A binder for this site on the Lrp/AsnC family transcriptional regulator of Phenylobacterium aquaticum had to match an uneven surface of helices, loops and a strand, where charged, polar and greasy side chains lie close together. Covering such a surface displaces water, and any polar group buried in the process needs a new partner.

Target sequence: MDETVEIRKIARLTAEYMISMVGLLTQSTGMDPTDILILNAVAAANVAHLLEDPEKVGVYWSKGMTIPFEARRPITSLAISESLGLPRETCRRRIKGLVAAGLLERMPGGLMAVQERADPVLMATTYAANAQLFRKLVRKLRKHGVEV

The starting design, a minibinder of 94 residues: GREATFIEVEAEGEPDVTVKINGDPVDVDETDDGDIVVDVESPDGVDVLVDADRTSDNKWPAQVEVVSPSDLDVDVDVDGNEITLTLDLADPSV

This is the structural model for those sequences.
């Protein structure tokens, strides 16, 4: 397959997945998409050091465990602003709102996403819906000849 | 990449923030939207954010974030309402 064509197939099909997830999250939480983006960026950053090496996260996943909060690491608001390309003042204000809502927690070293602890039923539902949408993406990629 | 430091302090009263980078005082622009916010972008590539919120007992918890192109010696001193940040690049040849 021409690599240029394959890259465009991937772009189109992953965009459908991204849009579906954003729509699901805004509808289920009532949150502004920017707040959802920041919350998820913090959550991803909190575990990034574990996910970079299958052996590190495998301590938990091989045993059927979720990653405990003690293994996660906080992230600064400046790092979130930089990674998302959002203005610092925008990130600062949104983060304050997310902390006030109990979705982020401030601690030594920065911010921790705490929605799994604050609303575990919603998070379990969201994780299941994400898995379903991702599997749909994989099936569509294979249907169009993209190896995954 | 860039190095990041996060420090939490608490001022007694509305913060008066001073920032020194590599021995030079830096002009600070404060934003007042009900909080004290100091946001510095220096030509040396050192970025500073100080964000302090007033509480009901006139104590101001402050979040101090510093991002730099290399290892940075960070000293944060709090004396009453005075917050002094002294920031020195550990290796100026970086």

All structures and effects on binding described here were computed, and none has been tested by experiment. The starting design had no reliable placement on the target and served as the first lead. Mutated positions always belong to the binder.

## Mutant 1: position 51

D to Y at position 51 was evaluated for its effect on binding, and the prediction was neutral. The mutation replaced a carboxylate on the fourth strand with an aromatic ring, which rested against the target's R106. Tyrosine can lie comfortably along an arginine, but this contact brought no clear benefit, and D51 stayed.

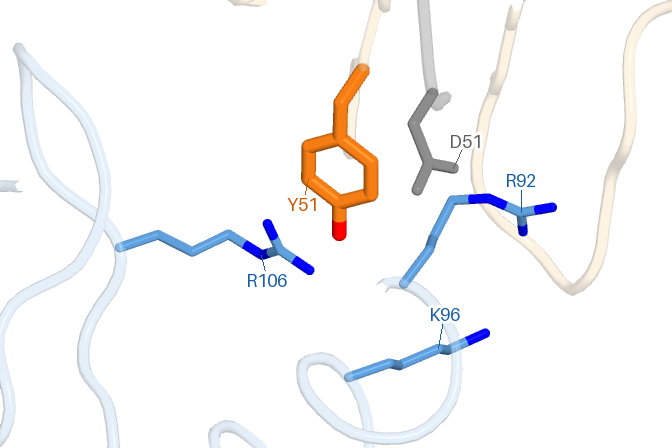
D to Y at position 51 with the target's R92, K96 and R106, showing the old side chain in gray, the new one in orange and target residues in blue. Throughout, dashed lines are the polar contacts of just the one model drawn; some don't hold up in repeat predictions, and the text doesn't count them.

## Mutant 2: positions 6 and 49

With F to L at position 6 and L to Y at position 49, affinity was expected to decrease. The first strand lost a ring and the fourth gained one, and the binder still had no dependable docking position. Neither mutation could be blamed individually, and both were dropped.

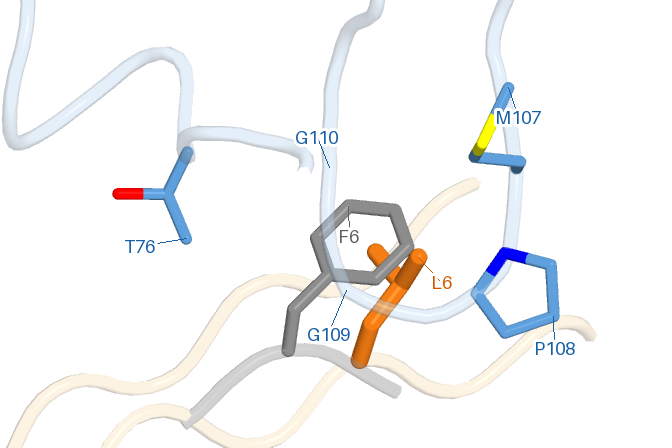
F to L at position 6, with the target's T76 and M107 through G110.

## Mutant 3: positions 6 and 65

Next came F to Y at position 6 with E to Q at position 65, a pair that tended to worsen modelled binding. One added a hydroxyl to the ring, while the other neutralized a carboxylate on the fifth strand. No trustworthy interface emerged to show which mattered, and the pair was discarded.

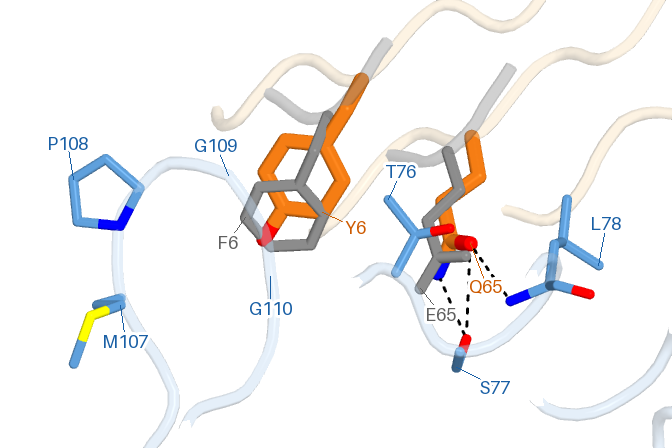
F to Y at position 6 and E to Q at position 65, with the target's T76 through L78 and M107 through G110.

## Mutant 4: position 65

For the variant with E to D at position 65, predicted binding deteriorated. Aspartate kept the charge but held it one methylene closer to the backbone. Reach may therefore have mattered, although no reliable contacts were available to confirm it. The current lead kept its glutamate.

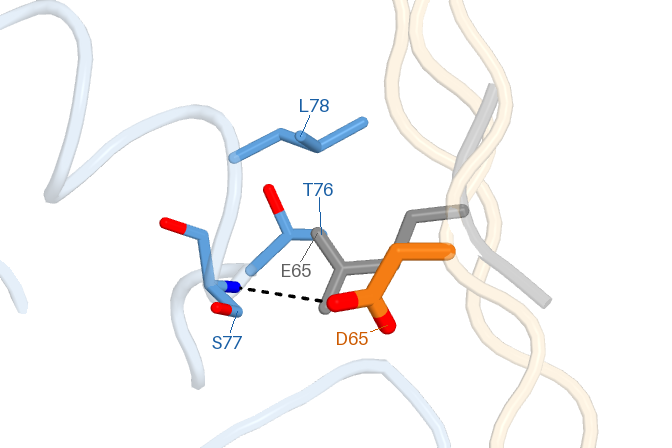
E to D at position 65, with the target's T76, S77 and L78.

## Mutant 5: positions 49 and 65

L to K at position 49 and E to Y at position 65 were evaluated together, and the computed effect was unfavorable. They put a positive charge on the fourth strand and exchanged an acid for a bulky ring on the fifth. The binder's position remained uncertain, leaving the loss without a structural explanation, and neither was kept.

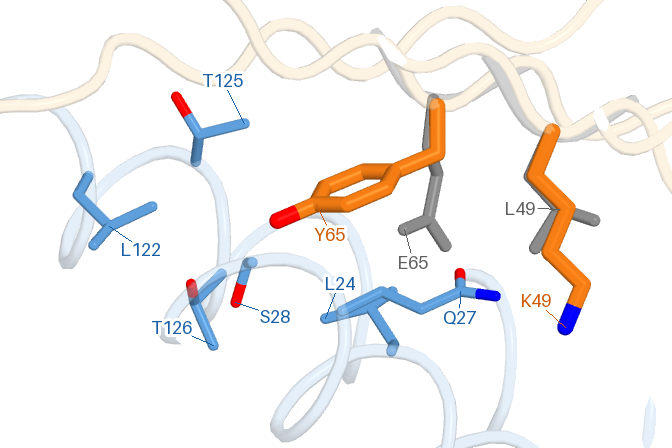
E to Y at position 65 and L to K at position 49, with the old binder laid onto the new pose beside the target's L24, Q27, S28, L122, T125 and T126.

## Mutant 6: positions 33 and 63

Given D to S at position 33 and Q to E at position 63, affinity was predicted to fall. In effect, a negative charge moved from a loop to the fifth strand. There were no credible contacts to interpret before or after, and the current lead stood.

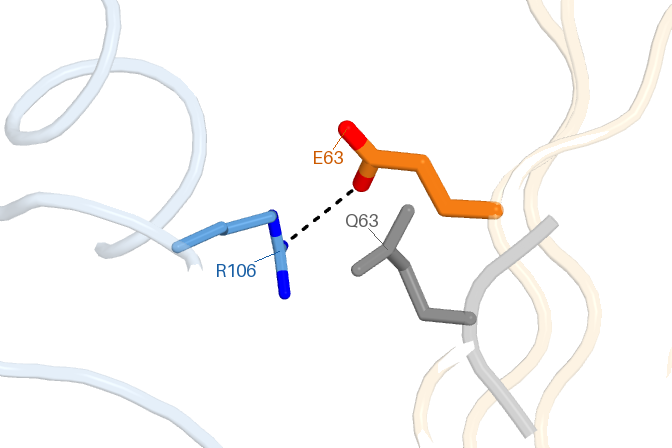
Q to E at position 63, with the target's R106.

## Mutant 7: positions 4 and 33

A to K at position 4, combined with D to V at position 33, tended to weaken binding in the models. A lysine on the first strand and the removal of a loop acid made the binder less negative. That could be unhelpful against a basic surface, but the docking was too uncertain to tell. Both were set aside.

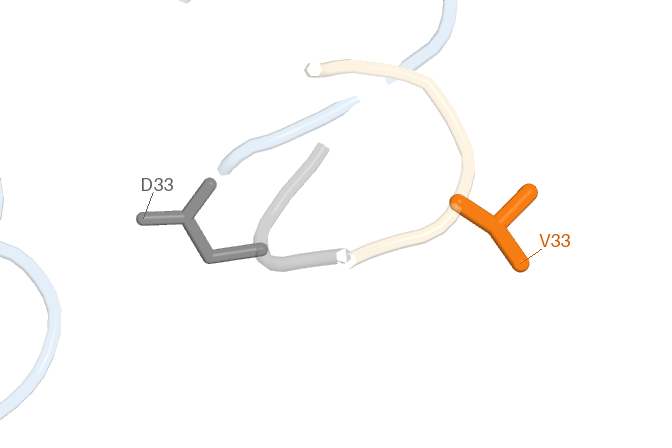
D to V at position 33, with the old binder laid onto the new pose and no target residue near enough to draw.

## Mutant 8: position 65

For the variant carrying only E to Q at position 65, computed binding declined. Glutamine has about the reach of glutamate, but lacks the charge and turns one hydrogen bond acceptor into a donor. Although the complex was still poorly defined, this result and the aspartate result suggested that both length and charge counted. E65 stayed again.

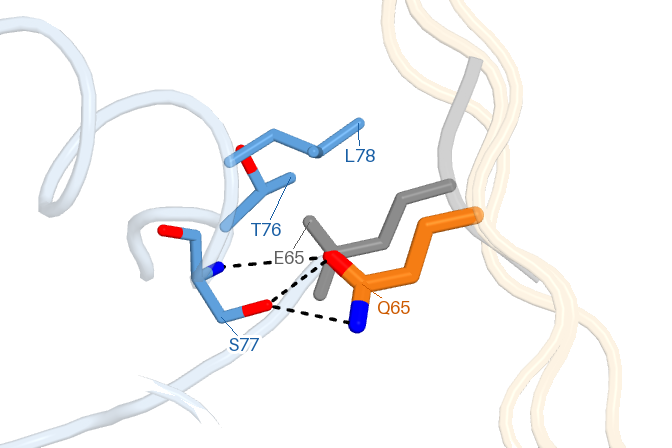
E to Q at position 65, with the target's T76, S77 and L78.

## Mutant 9: positions 6 and 53

F to M at position 6 and D to V at position 53 were assessed as a pair, and the predicted effect was neutral. A flexible hydrophobic chain replaced the ring, and the fourth strand lost an acid. The binder found no settled place on the target, so I could not tell whether both were harmless or they offset each other. Neither went forward.

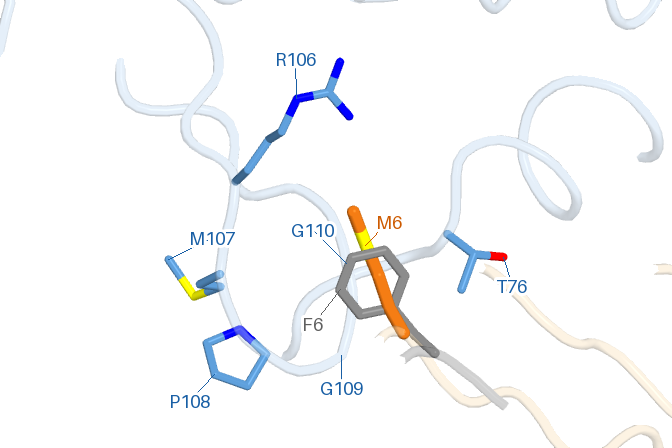
F to M at position 6, with the target's T76 and R106 through G110.

## Mutant 10: positions 6 and 8

With F to L at position 6 and E to D at position 8, a drop in affinity was expected. Both shortened side chains on the first strand, and neither produced dependable contacts. Leucine at position 6 had now appeared in two weaker mutants, though never alone. The current lead was unchanged.

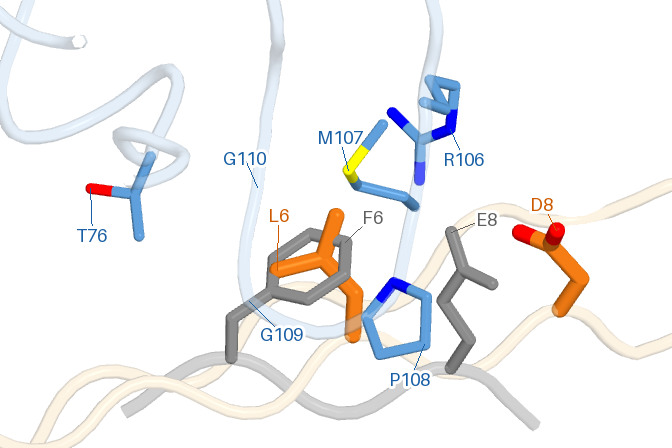
F to L at position 6 and E to D at position 8, with the target's T76 and R106 through G110.

## Mutant 11: position 6

F to Y at position 6, taken alone, tended to improve predicted binding. Where the phenylalanine design had no defined interface, Y6 lay against the target's M107, P108, G109 and G110. Glycines leave the backbone exposed, so this loop plausibly suited a flat ring with a polar tip.

This mutant became the current lead. The same tyrosine had been present in mutant 3, which pointed to the glutamine at position 65 as the liability there.

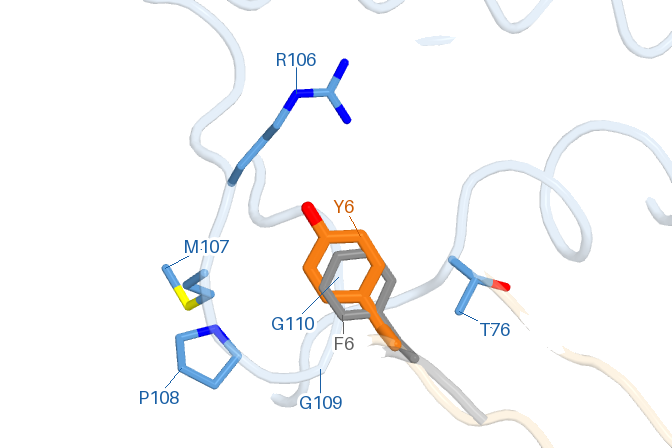
F to Y at position 6, with the target's T76 and R106 through G110.

## Mutant 12: positions 51 and 65

For the variant with D to Y at position 51 and E to Y at position 65, modelled binding deteriorated sharply. In the current lead, D51 lay against the target's R92 and formed salt bridges with R92 and K96. E65 nestled against the target's T76, S77 and L78, hydrogen bonding to the S77 side chain and the backbone of S77 and L78.

With the tyrosines, the binder no longer docked convincingly. A bulky neutral ring probably could not replace either carboxylate, but the damage could not be divided between them. Position 51 had tolerated tyrosine earlier, though in a design with no established interface to lose. Both acids were retained.

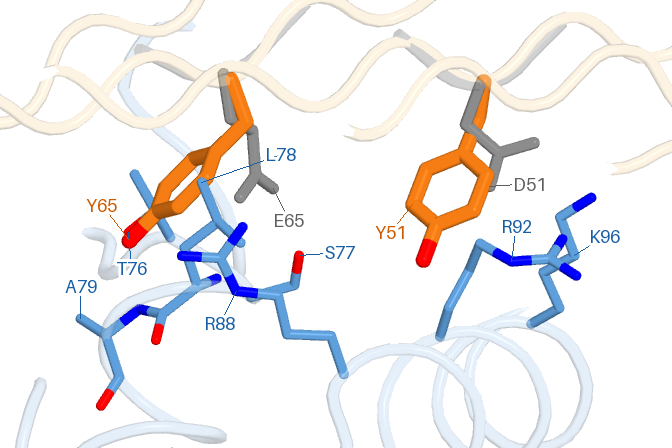
E to Y at position 65 and D to Y at position 51, laid onto the earlier design's pose with the target's T76 through A79, R88, R92 and K96.

## Mutant 13: position 65

E to D at position 65 was evaluated again, now alongside Y6, and the prediction was unfavorable. Glutamate had reached the target's S77 hydroxyl and the backbone of S77 and L78, whereas the aspartate mutant lost its well-defined placement. Exposed backbone amides at the start of a helix welcome a carboxylate, and I inferred that aspartate was too short to reach them. This reading also fitted the results with glutamine and tyrosine, which lack the charge. E65 remained.

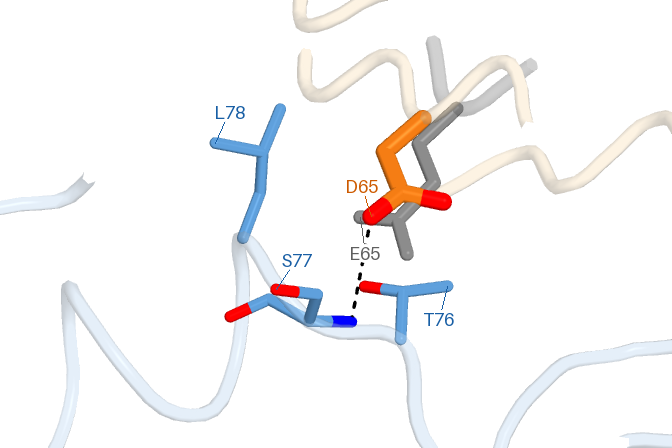
E to D at position 65, with the target's T76, S77 and L78.

## Mutant 14: positions 61 and 63

With P to R at position 61 and Q to V at position 63, affinity was predicted to increase. On the fifth strand, P61 had made no persistent contact, while R61 came near the target's R106, a pairing of like charges that hardly explained a gain. V63 lay against R106, as Q63 had. Elsewhere, the binder's Y6 gained contact with the target's T76, and its D35 formed a salt bridge with the target's R92.

Valine favors strands and may have suited the aliphatic stem of R106, while removing proline may have eased the backbone. Neither was tested alone, and both entered the current lead.

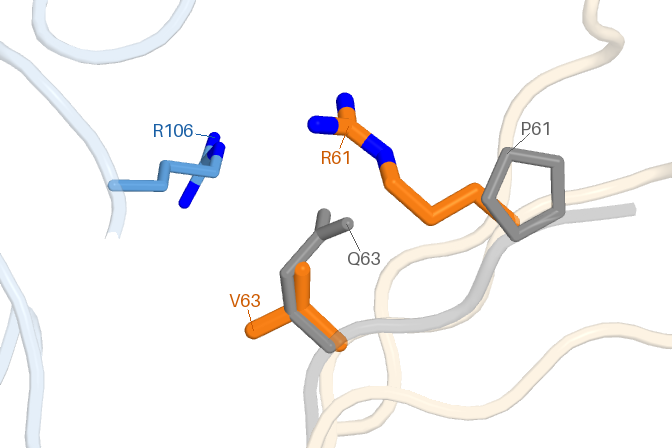
Q to V at position 63 and P to R at position 61, with the target's R106.

## Mutant 15: positions 47 and 67

D to V at position 47, together with V to A at position 67, improved computed binding greatly. D47, on the fourth strand, had lain against the target's R88 and formed a salt bridge with it. V47 gave up that bridge but touched both R88 and the target's L78. On the fifth strand, A67 kept the contact with L78 that V67 had made.

The binder's D39 now leaned on R88, while its E41 stopped packing there. The bridge from D35 to the target's R92 disappeared, as did the close approach of R61 to R106. My inference was that valine gave L78 a more compatible neighbor and alanine made room, although their contributions were not separated. Both were kept.

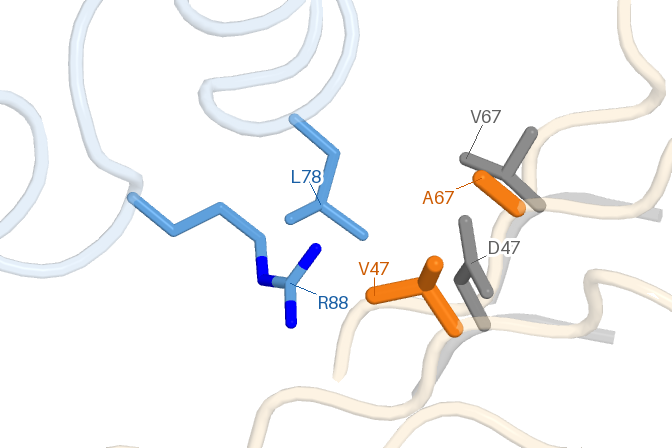
D to V at position 47 and V to A at position 67, with the target's L78 and R88.

## What the target wants

Mutant 15 was the best design overall, carrying Y6, V47, R61, V63 and A67. Its predicted binding was far better than that of the start, and its interface was modelled with confidence.

Final sequence: GREATYIEVEAEGEPDVTVKINGDPVDVDETDDGDIVVDVESPDGVVVLVDADRTSDNKWRAVVEVASPSDLDVDVDVDGNEITLTLDLADPSV

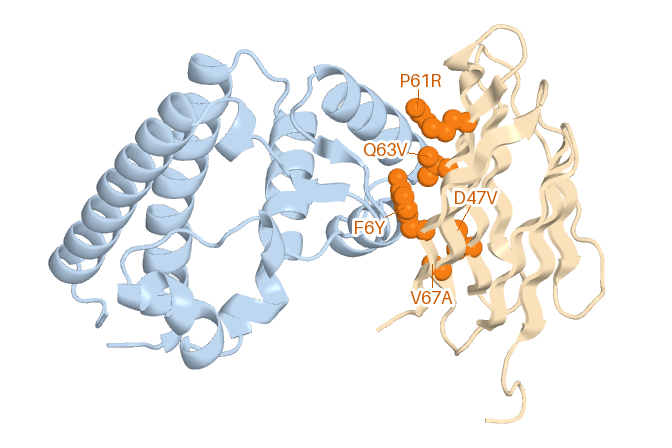
The whole final complex, with the target in pale blue, the binder in pale orange and side chains that differ from the start as orange spheres.

The predictions favored a binder sheet with a hydrophobic patch bordered by acids. The best evidence was for glutamate at position 65, hydrogen bonded to the target's S77 and L78, and tyrosine at position 6, which finally lay against the target's T76, G109 and G110 and hydrogen bonded to R106. The binder's V47, L49 and A67 covered the target's L78, while V63 and V37 rested on the target's R106 and R92, respectively.

Around these, charges were matched in the model. The binder's D39 and E41 paired with the target's R88, D51 with R92 and K96, and D35 and D53 with K96, while the binder's R2 met the target's E82. These pairings were not tested individually in the docked design, and R61 had no demonstrated value of its own.

The predictions argued against shortening or neutralizing E65, and against replacing D51 and E65 together with aromatic rings. They also favored giving up a salt bridge in one place: beside the target's L78, valine at position 47 with alanine at position 67 was preferred to the original acid and valine.